Swapping side chains on a minibinder for a Mucilaginibacter protein

The target is a Mucilaginibacter protein of the alkyl hydroperoxide reductase/thiol-specific antioxidant family. Its binding site is largely hydrophobic and built mostly from loops. The binder has 74 residues and three helices.

Target sequence: MSSKTKYRYFNSLEIILENDFVFKLFKPLIPVKAGNIIPDLAFSKDFGRWQQYTNGAESRGLIPFTKLKSKPIVLAFYSQHWGQLGIDQLVRLNELQHEVKAAGANLIVISPQKESFLNKLAWEYNFTLTFYFDLQNEVARQFRVYHEDSPVWNLFSGVDENVPLLASYVVNPSKHVVYQHIDYNLSGTFSSQEILRAVYEAAHYTGDRKSA

Starting binder: MSREDMKAVLNFIINALLIMEASGEDVDEDTIEEMARQFIKAYRRKHGEDTDDDVIDDEVEQLSEAAEKFLENR

Structure prediction before any mutation:
Amino acid sequence: MSSKTKYRYFNSLEIILENDFVFKLFKPLIPVKAGNIIPDLAFSKDFGRWQQYTNGAESRGLIPFTKLKSKPIVLAFYSQHWGQLGIDQLVRLNELQHEVKAAGANLIVISPQKESFLNKLAWEYNFTLTFYFDLQNEVARQFRVYHEDSPVWNLFSGVDENVPLLASYVVNPSKHVVYQHIDYNLSGTFSSQEILRAVYEAAHYTGDRKSA
Amino acid sequence: MSREDMKAVLNFIINALLIMEASGEDVDEDTIEEMARQFIKAYRRKHGEDTDDDVIDDEVEQLSEAAEKFLENR
Repeated sequence: MSSKTKYRYFNSLEIILENDFVFKLFKPLIPVKAGNIIPDLAFSKDFGRWQQYTNGAESRGLIPFTKLKSKPIVLAFYSQHWGQLGIDQLVRLNELQHEVKAAGANLIVISPQKESFLNKLAWEYNFTLTFYFDLQNEVARQFRVYHEDSPVWNLFSGVDENVPLLASYVVNPSKHVVYQHIDYNLSGTFSSQEILRAVYEAAHYTGDRKSA
Repeated sequence: MSREDMKAVLNFIINALLIMEASGEDVDEDTIEEMARQFIKAYRRKHGEDTDDDVIDDEVEQLSEAAEKFLENR
């Protein structure tokens, strides 16, 4: 029976939605993923201030990038504007870091927050993580987990600025990404087992080495 | 949520789905529904509104279907 009458008249709600909904395309983020090679990164000389919390060795000096890329690196992006989702990620990373170090890798948290904020956060939660102060989101932009014209997750920030995606990477000494987890659906969880497997493989698969 | 708020949230949902797609992630019906649910919850938390699934199911269905239709017809 006469569904044609409805379609001939056009559903006014559908027309209103099409006319009332003006889609605004943001600049697409195309995050770096496994198989990509990261660009040569220049970390500022202020980078290594928190190394003593992560590696158990005291250091108040800077960690040059060349020293970091001699080992696999776990890179995790964090912003205060993720609220509890971000904190939960840091807690899991803090618990995981000793196994990452034992497997022969560095773990570094990239954050646009100031040192004073991250110091207070680390003291409050007893974190021993190493933070890199990415104040202008330079590293986040190079990993394409941030762009000023891509405010997709701005809904959560409560600020008029964009925030980097919650993302975790494992990068081998040859600057190849061998693992990523990007929290597109805001579930807040990476796999510790997958990170550790990627770190182990990156630390132990040289060109001349056979697996056990 | 008001109609205007639903349109604003829909714009964020579609952009997030496009980013997932461009990154090579699967964007199926379950993924679209989960994305809509999480963005609706984020909006409601920011505004002090109820996020119980029973309360938001109609909004999730509407925005999921709208996002799905948009992706099919682009």

At the start, binder helix 1 lies along target F21, F23 and F26 and reaches W153 and Y184, while helix 2 meets target F156 and Y184 through L186. Each variant is compared with the current lead, initially the starting binder. All structures and outcomes are computed, and none has been confirmed by experiment.

What does K7N+A16M+I19Q do to helix 1? Result: a predicted loss. Binder N7 lacks the lysine's hydrogen bond to the target D20 backbone, and M16 moves from target W153 to Y184 as the pose shifts. Binder Q19 hydrogen bonds to the target L29 backbone but puts a polar group in hydrophobic surroundings, a possible cost.

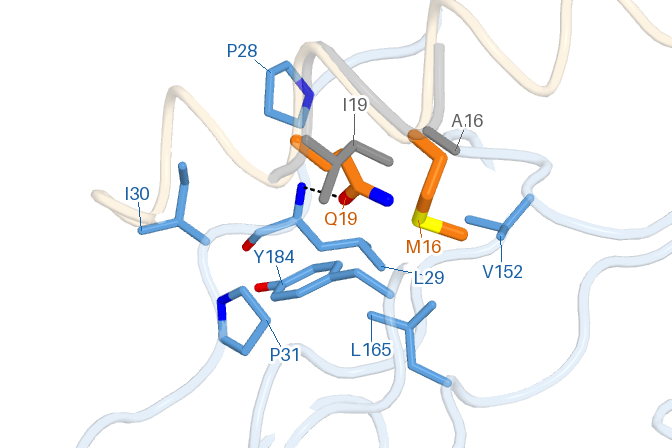
I19Q and A16M near target L29 and Y184, with old side chains gray, new ones orange and target residues blue. These views use one predicted model apiece and draw its polar contacts as dashes; a bond that most other predictions lack is treated as absent in the text.

How does L10V fare? Result: it ranks far lower. Binder L10 rests against target F21, and with valine the complex cannot be modelled reliably. The starting pose may depend on leucine's reach, or suffer from valine's weaker preference for helices.

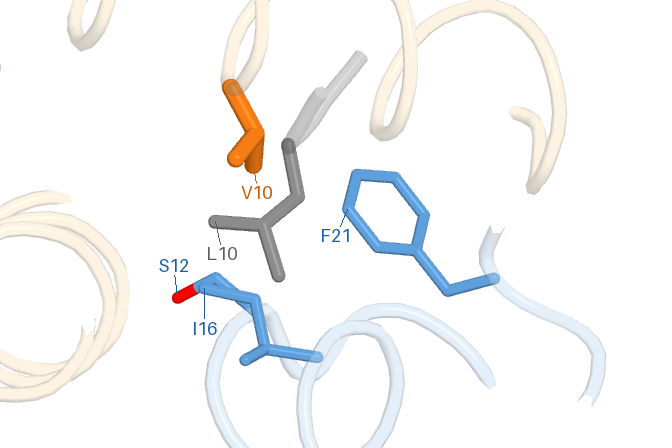
L10V with target S12, I16 and F21.

And L10V+N11L+M20Y? Result: strongly disfavored by the calculation, again without a dependable pose. Leucine cannot make the side-chain hydrogen bond that binder N11 offers the target K24 backbone, and tyrosine adds bulk where binder M20 meets target Y184. L10V alone does similar damage, so neither can be judged.

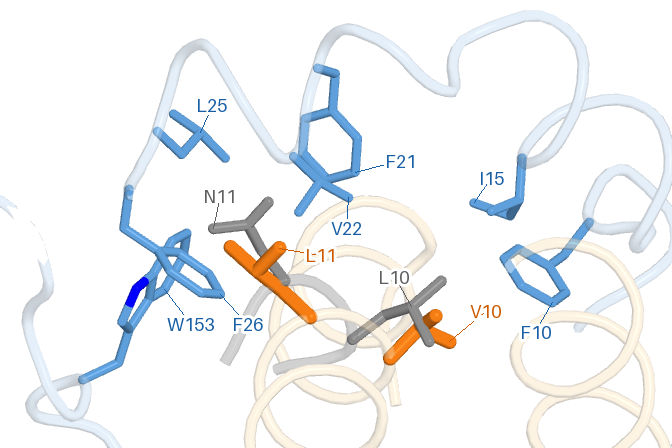
N11L and L10V with target F21, V22, L25 and F26.

What happens with F12G? Result: a large predicted loss. Binder F12 sits against target F26, P151 and V152, whereas glycine only grazes V152. The pose shifts and binder I19 leaves target W153, suggesting that the ring supports this starting arrangement.

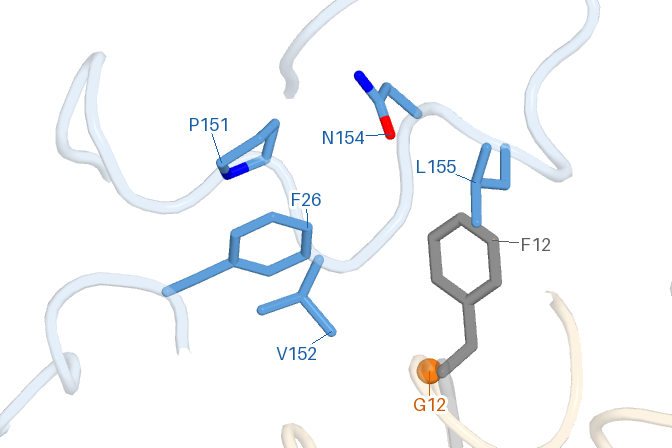
F12G beside target F26, P151 and V152.

What about A16M alone? Result: it comes out ahead in the prediction and becomes the current lead. Binder A16 touches target W153, while the longer, flexible methionine reaches V152, L165 and Y184, plausibly filling hydrophobic space. The binder resettles, with its L10 moving from target F21 to F23, its I19 reaching target P31, and its S23 forming a backbone hydrogen bond with target K33.

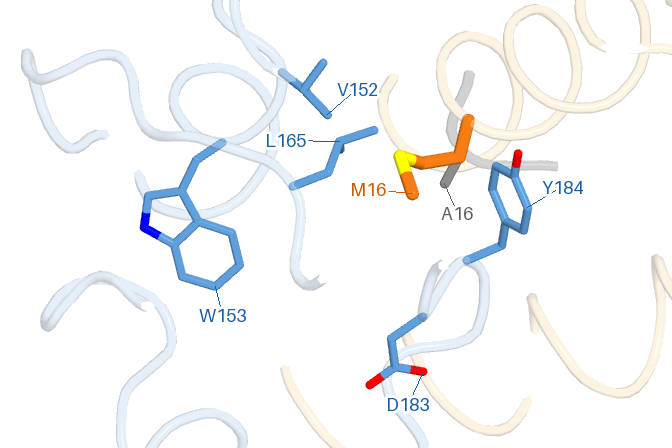
A16M among target V152, W153, L165 and Y184.

How does helix 2 respond to M35I+F39L+Y43L? Result: predicted binding is reduced. Binder I35 still meets target Y184 and N185, but L39 loses the phenylalanine's contacts with both, keeping only L186. Binder L43 scarcely reaches target F156, which the tyrosine lay against. Smaller side chains may cover this surface less well, though no swap is isolated.

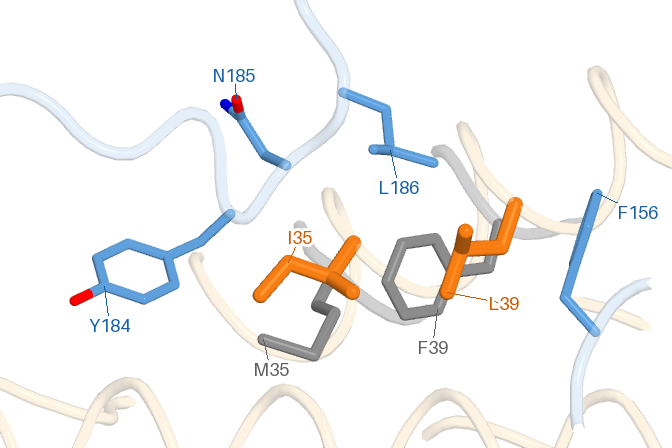
F39L and M35I near target Y184, N185 and L186.

Where does N11Q+M16A+I19F land? Result: far behind in the prediction. Binder Q11 preserves the hydrogen bond to the target K24 backbone, but A16 gives up target L165 and Y184. In a shifted pose, binder F19 leaves target L29, P31 and Y184 for a patch including F26 and W153. Pulling both side chains off Y184 is a plausible cause.

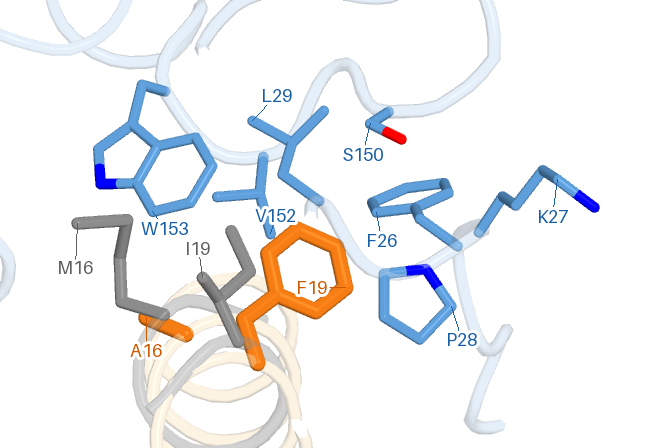
I19F and M16A with target F26, P28, V152 and W153.

What comes of M35Y? Result: the variant ranks much lower. Both side chains contact target Y184 and N185, so the contacts do not explain the drop. A rigid ring may fit less comfortably than flexible methionine.

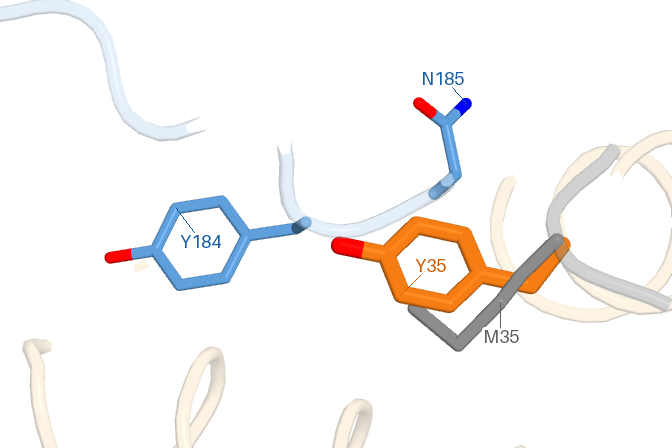
M35Y next to target Y184 and N185.

How does A8D+F12G+Q38N compare? Result: a predicted gain, and all three swaps carry forward into the current lead. Binder D8 settles against target L155, which alanine only brushed, while G12 gives up the ring's contacts with target V152, W153, L155 and F156. Binder N38, though shorter than the loosely engaged glutamine, hydrogen bonds to the target N185 backbone and rests on L186. Binder E34 also gains a hydrogen bond to target N185. These polar contacts may offset the missing ring, but no single swap can take credit, and F12G alone was costly in the starting binder.

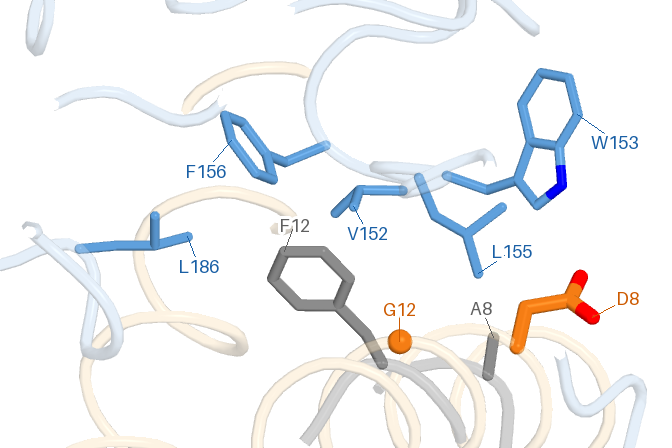
F12G and A8D near target V152, W153, L155 and F156.

What is the effect of Y43A? Result: predicted binding is essentially unchanged, and the swap is not kept. In the current lead, binder Y43 only skims target L155 and F156, and alanine still skims F156, so there seems little to lose.

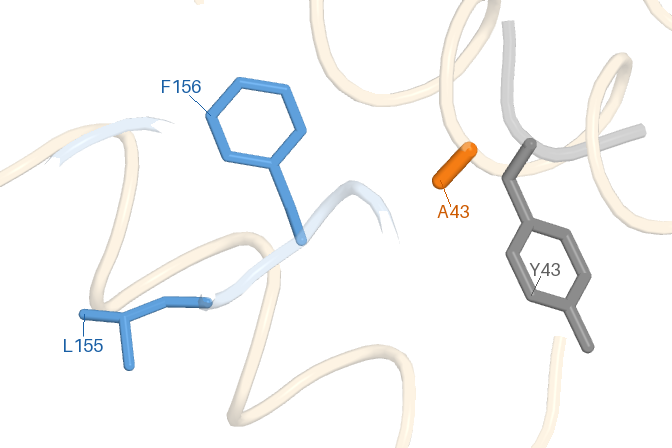
Y43A beside target L155 and F156.

What does I19N+M35Y+A42V bring? Result: it is heavily disfavored by the calculation. Binder N19 hydrogen bonds to the target L29 backbone but sheds isoleucine's packing against L29, P31 and Y184. Binder V42 meets target L186 instead of F156, and Y35 adds target N185. Lost hydrophobic contact may matter, but M35Y has already been costly alone.

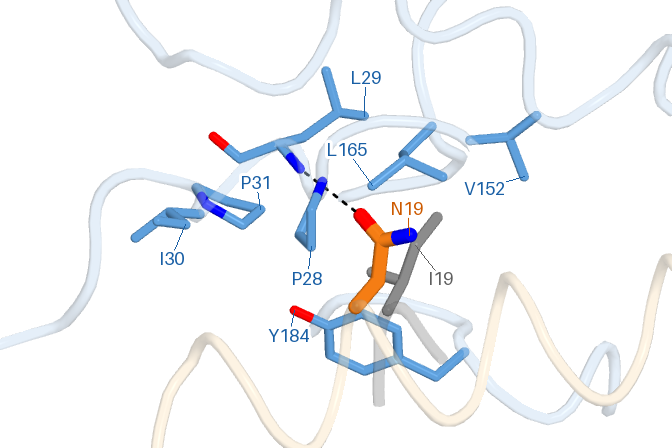
I19N with target P28, L29, P31 and Y184.

How does M35Y alone fare in this lead? Result: another large predicted loss. Tyrosine keeps target Y184 and adds N185, and binder S23 gains a hydrogen bond to target Y184. However, binder I19 loses target P31 and binder E25 loses target Y184. The ring may disturb its neighbors, although the earlier drop came without those changes.

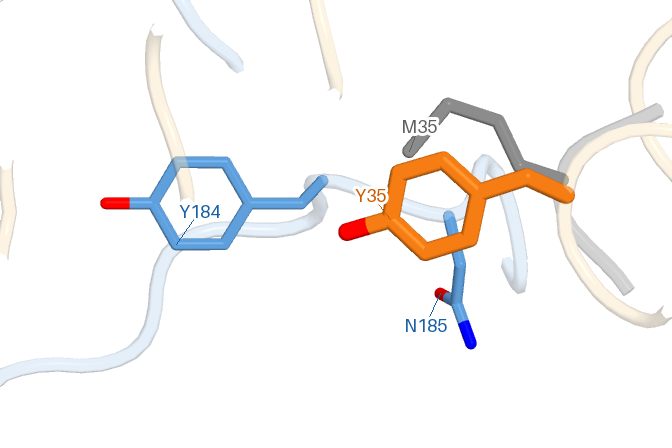
M35Y against target Y184 and N185.

What about R3K, near the binder's N-terminus? Result: it ranks about level and is not adopted. Arginine makes only glancing contact with target N19, while lysine meets target I15 and forms a salt bridge with E18. Exposed charge pairs often add little because water competes for them.

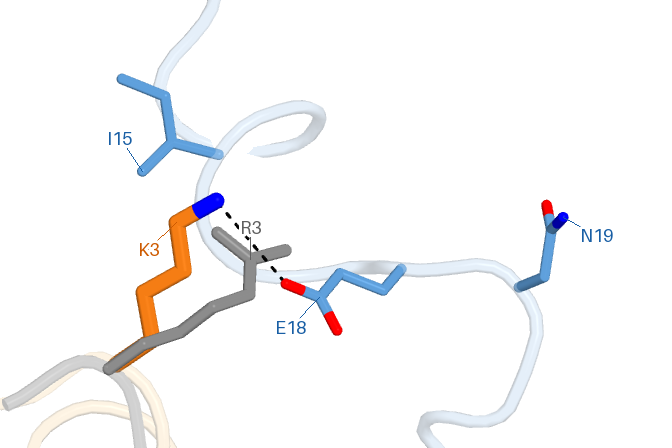
R3K near target I15, E18 and N19.

What does K69R do on helix 3? Result: predicted binding holds steady, and the current lead stays. Binder K69 has no lasting contact with the target, and arginine merely brushes target L17, consistent with a peripheral position.

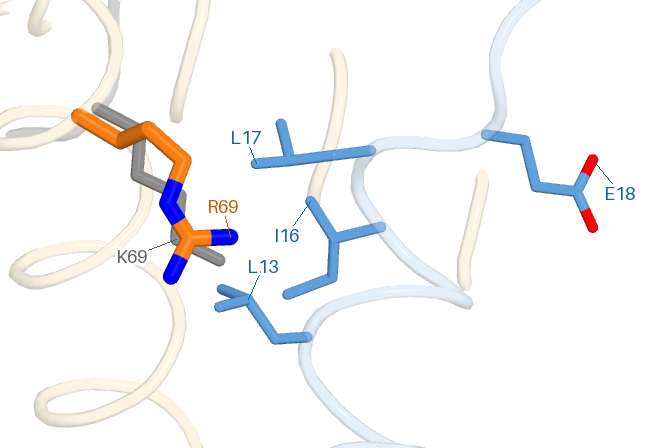
K69R near target L13 and L17.

How does L10A turn out? Result: neither ahead nor behind in the prediction, so leucine stays. Alanine retains only a light touch on target F23, and binder N15 loses target L25. Given the earlier L10V result, this suggests that leucine's bulk matters less in the present pose, or that alanine suits the helix better than valine.

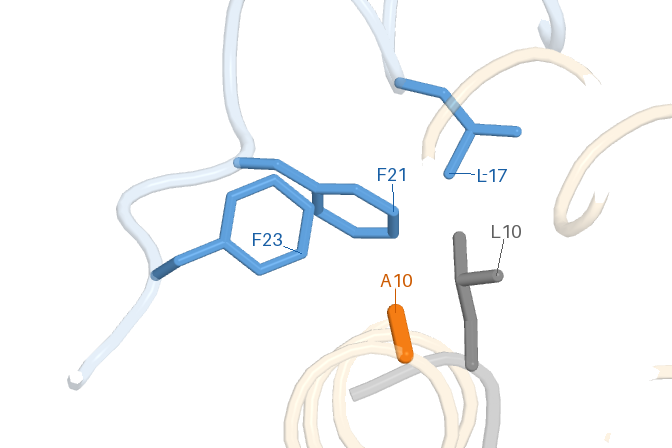
L10A with target L17, F21 and F23.

What happens with the charge reversal K69E? Result: no clear predicted change, and the swap is set aside. Glutamate just grazes target L13. Elsewhere, binder R3 gains a salt bridge with target E18, while binder F70 loses target L25. Charge at binder position 69 appears to matter little.

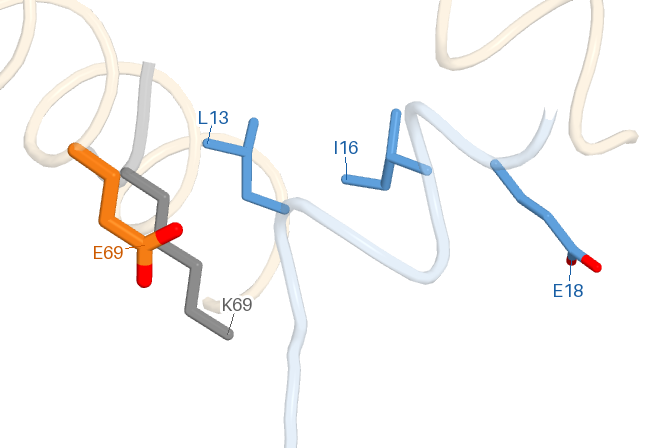
K69E near target L13, I16 and E18.

The best design overall is the starting binder with A8D+F12G+A16M+Q38N. It ranks far above the start in the prediction, with a confidently modelled interface.

Final binder: MSREDMKDVLNGIINMLLIMEASGEDVDEDTIEEMARNFIKAYRRKHGEDTDDDVIDDEVEQLSEAAEKFLENR

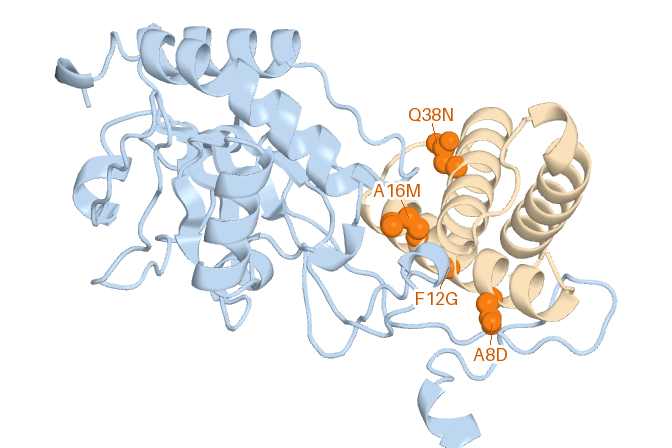
The final complex, with the target pale blue, the binder pale orange and side chains that differ from the start as orange spheres.

The predictions favor hydrophobic side chains around target Y184. Methionine at binder position 16, which also reaches target L165, is the only swap favored on its own. Binder M20 and M35 join it at Y184, and I19 extends the packing to target P28, L29 and P31. Binder I14 and F70 cover target F23, and F39 meets target L186.

The favored design also has short polar side chains facing exposed backbone: binder N11 and N15 at target K24 and F26, and binder N38 at target N185. Binder N38, D8 and G12 are supported only as a set, while positions 3, 43 and 69 tolerate the swaps tried.

The calculations argue against tyrosine at binder position 35, and against L10V or F12G alone in the starting binder. Every variant that replaces binder I19 with a polar or aromatic residue also ranks lower, though always alongside other swaps.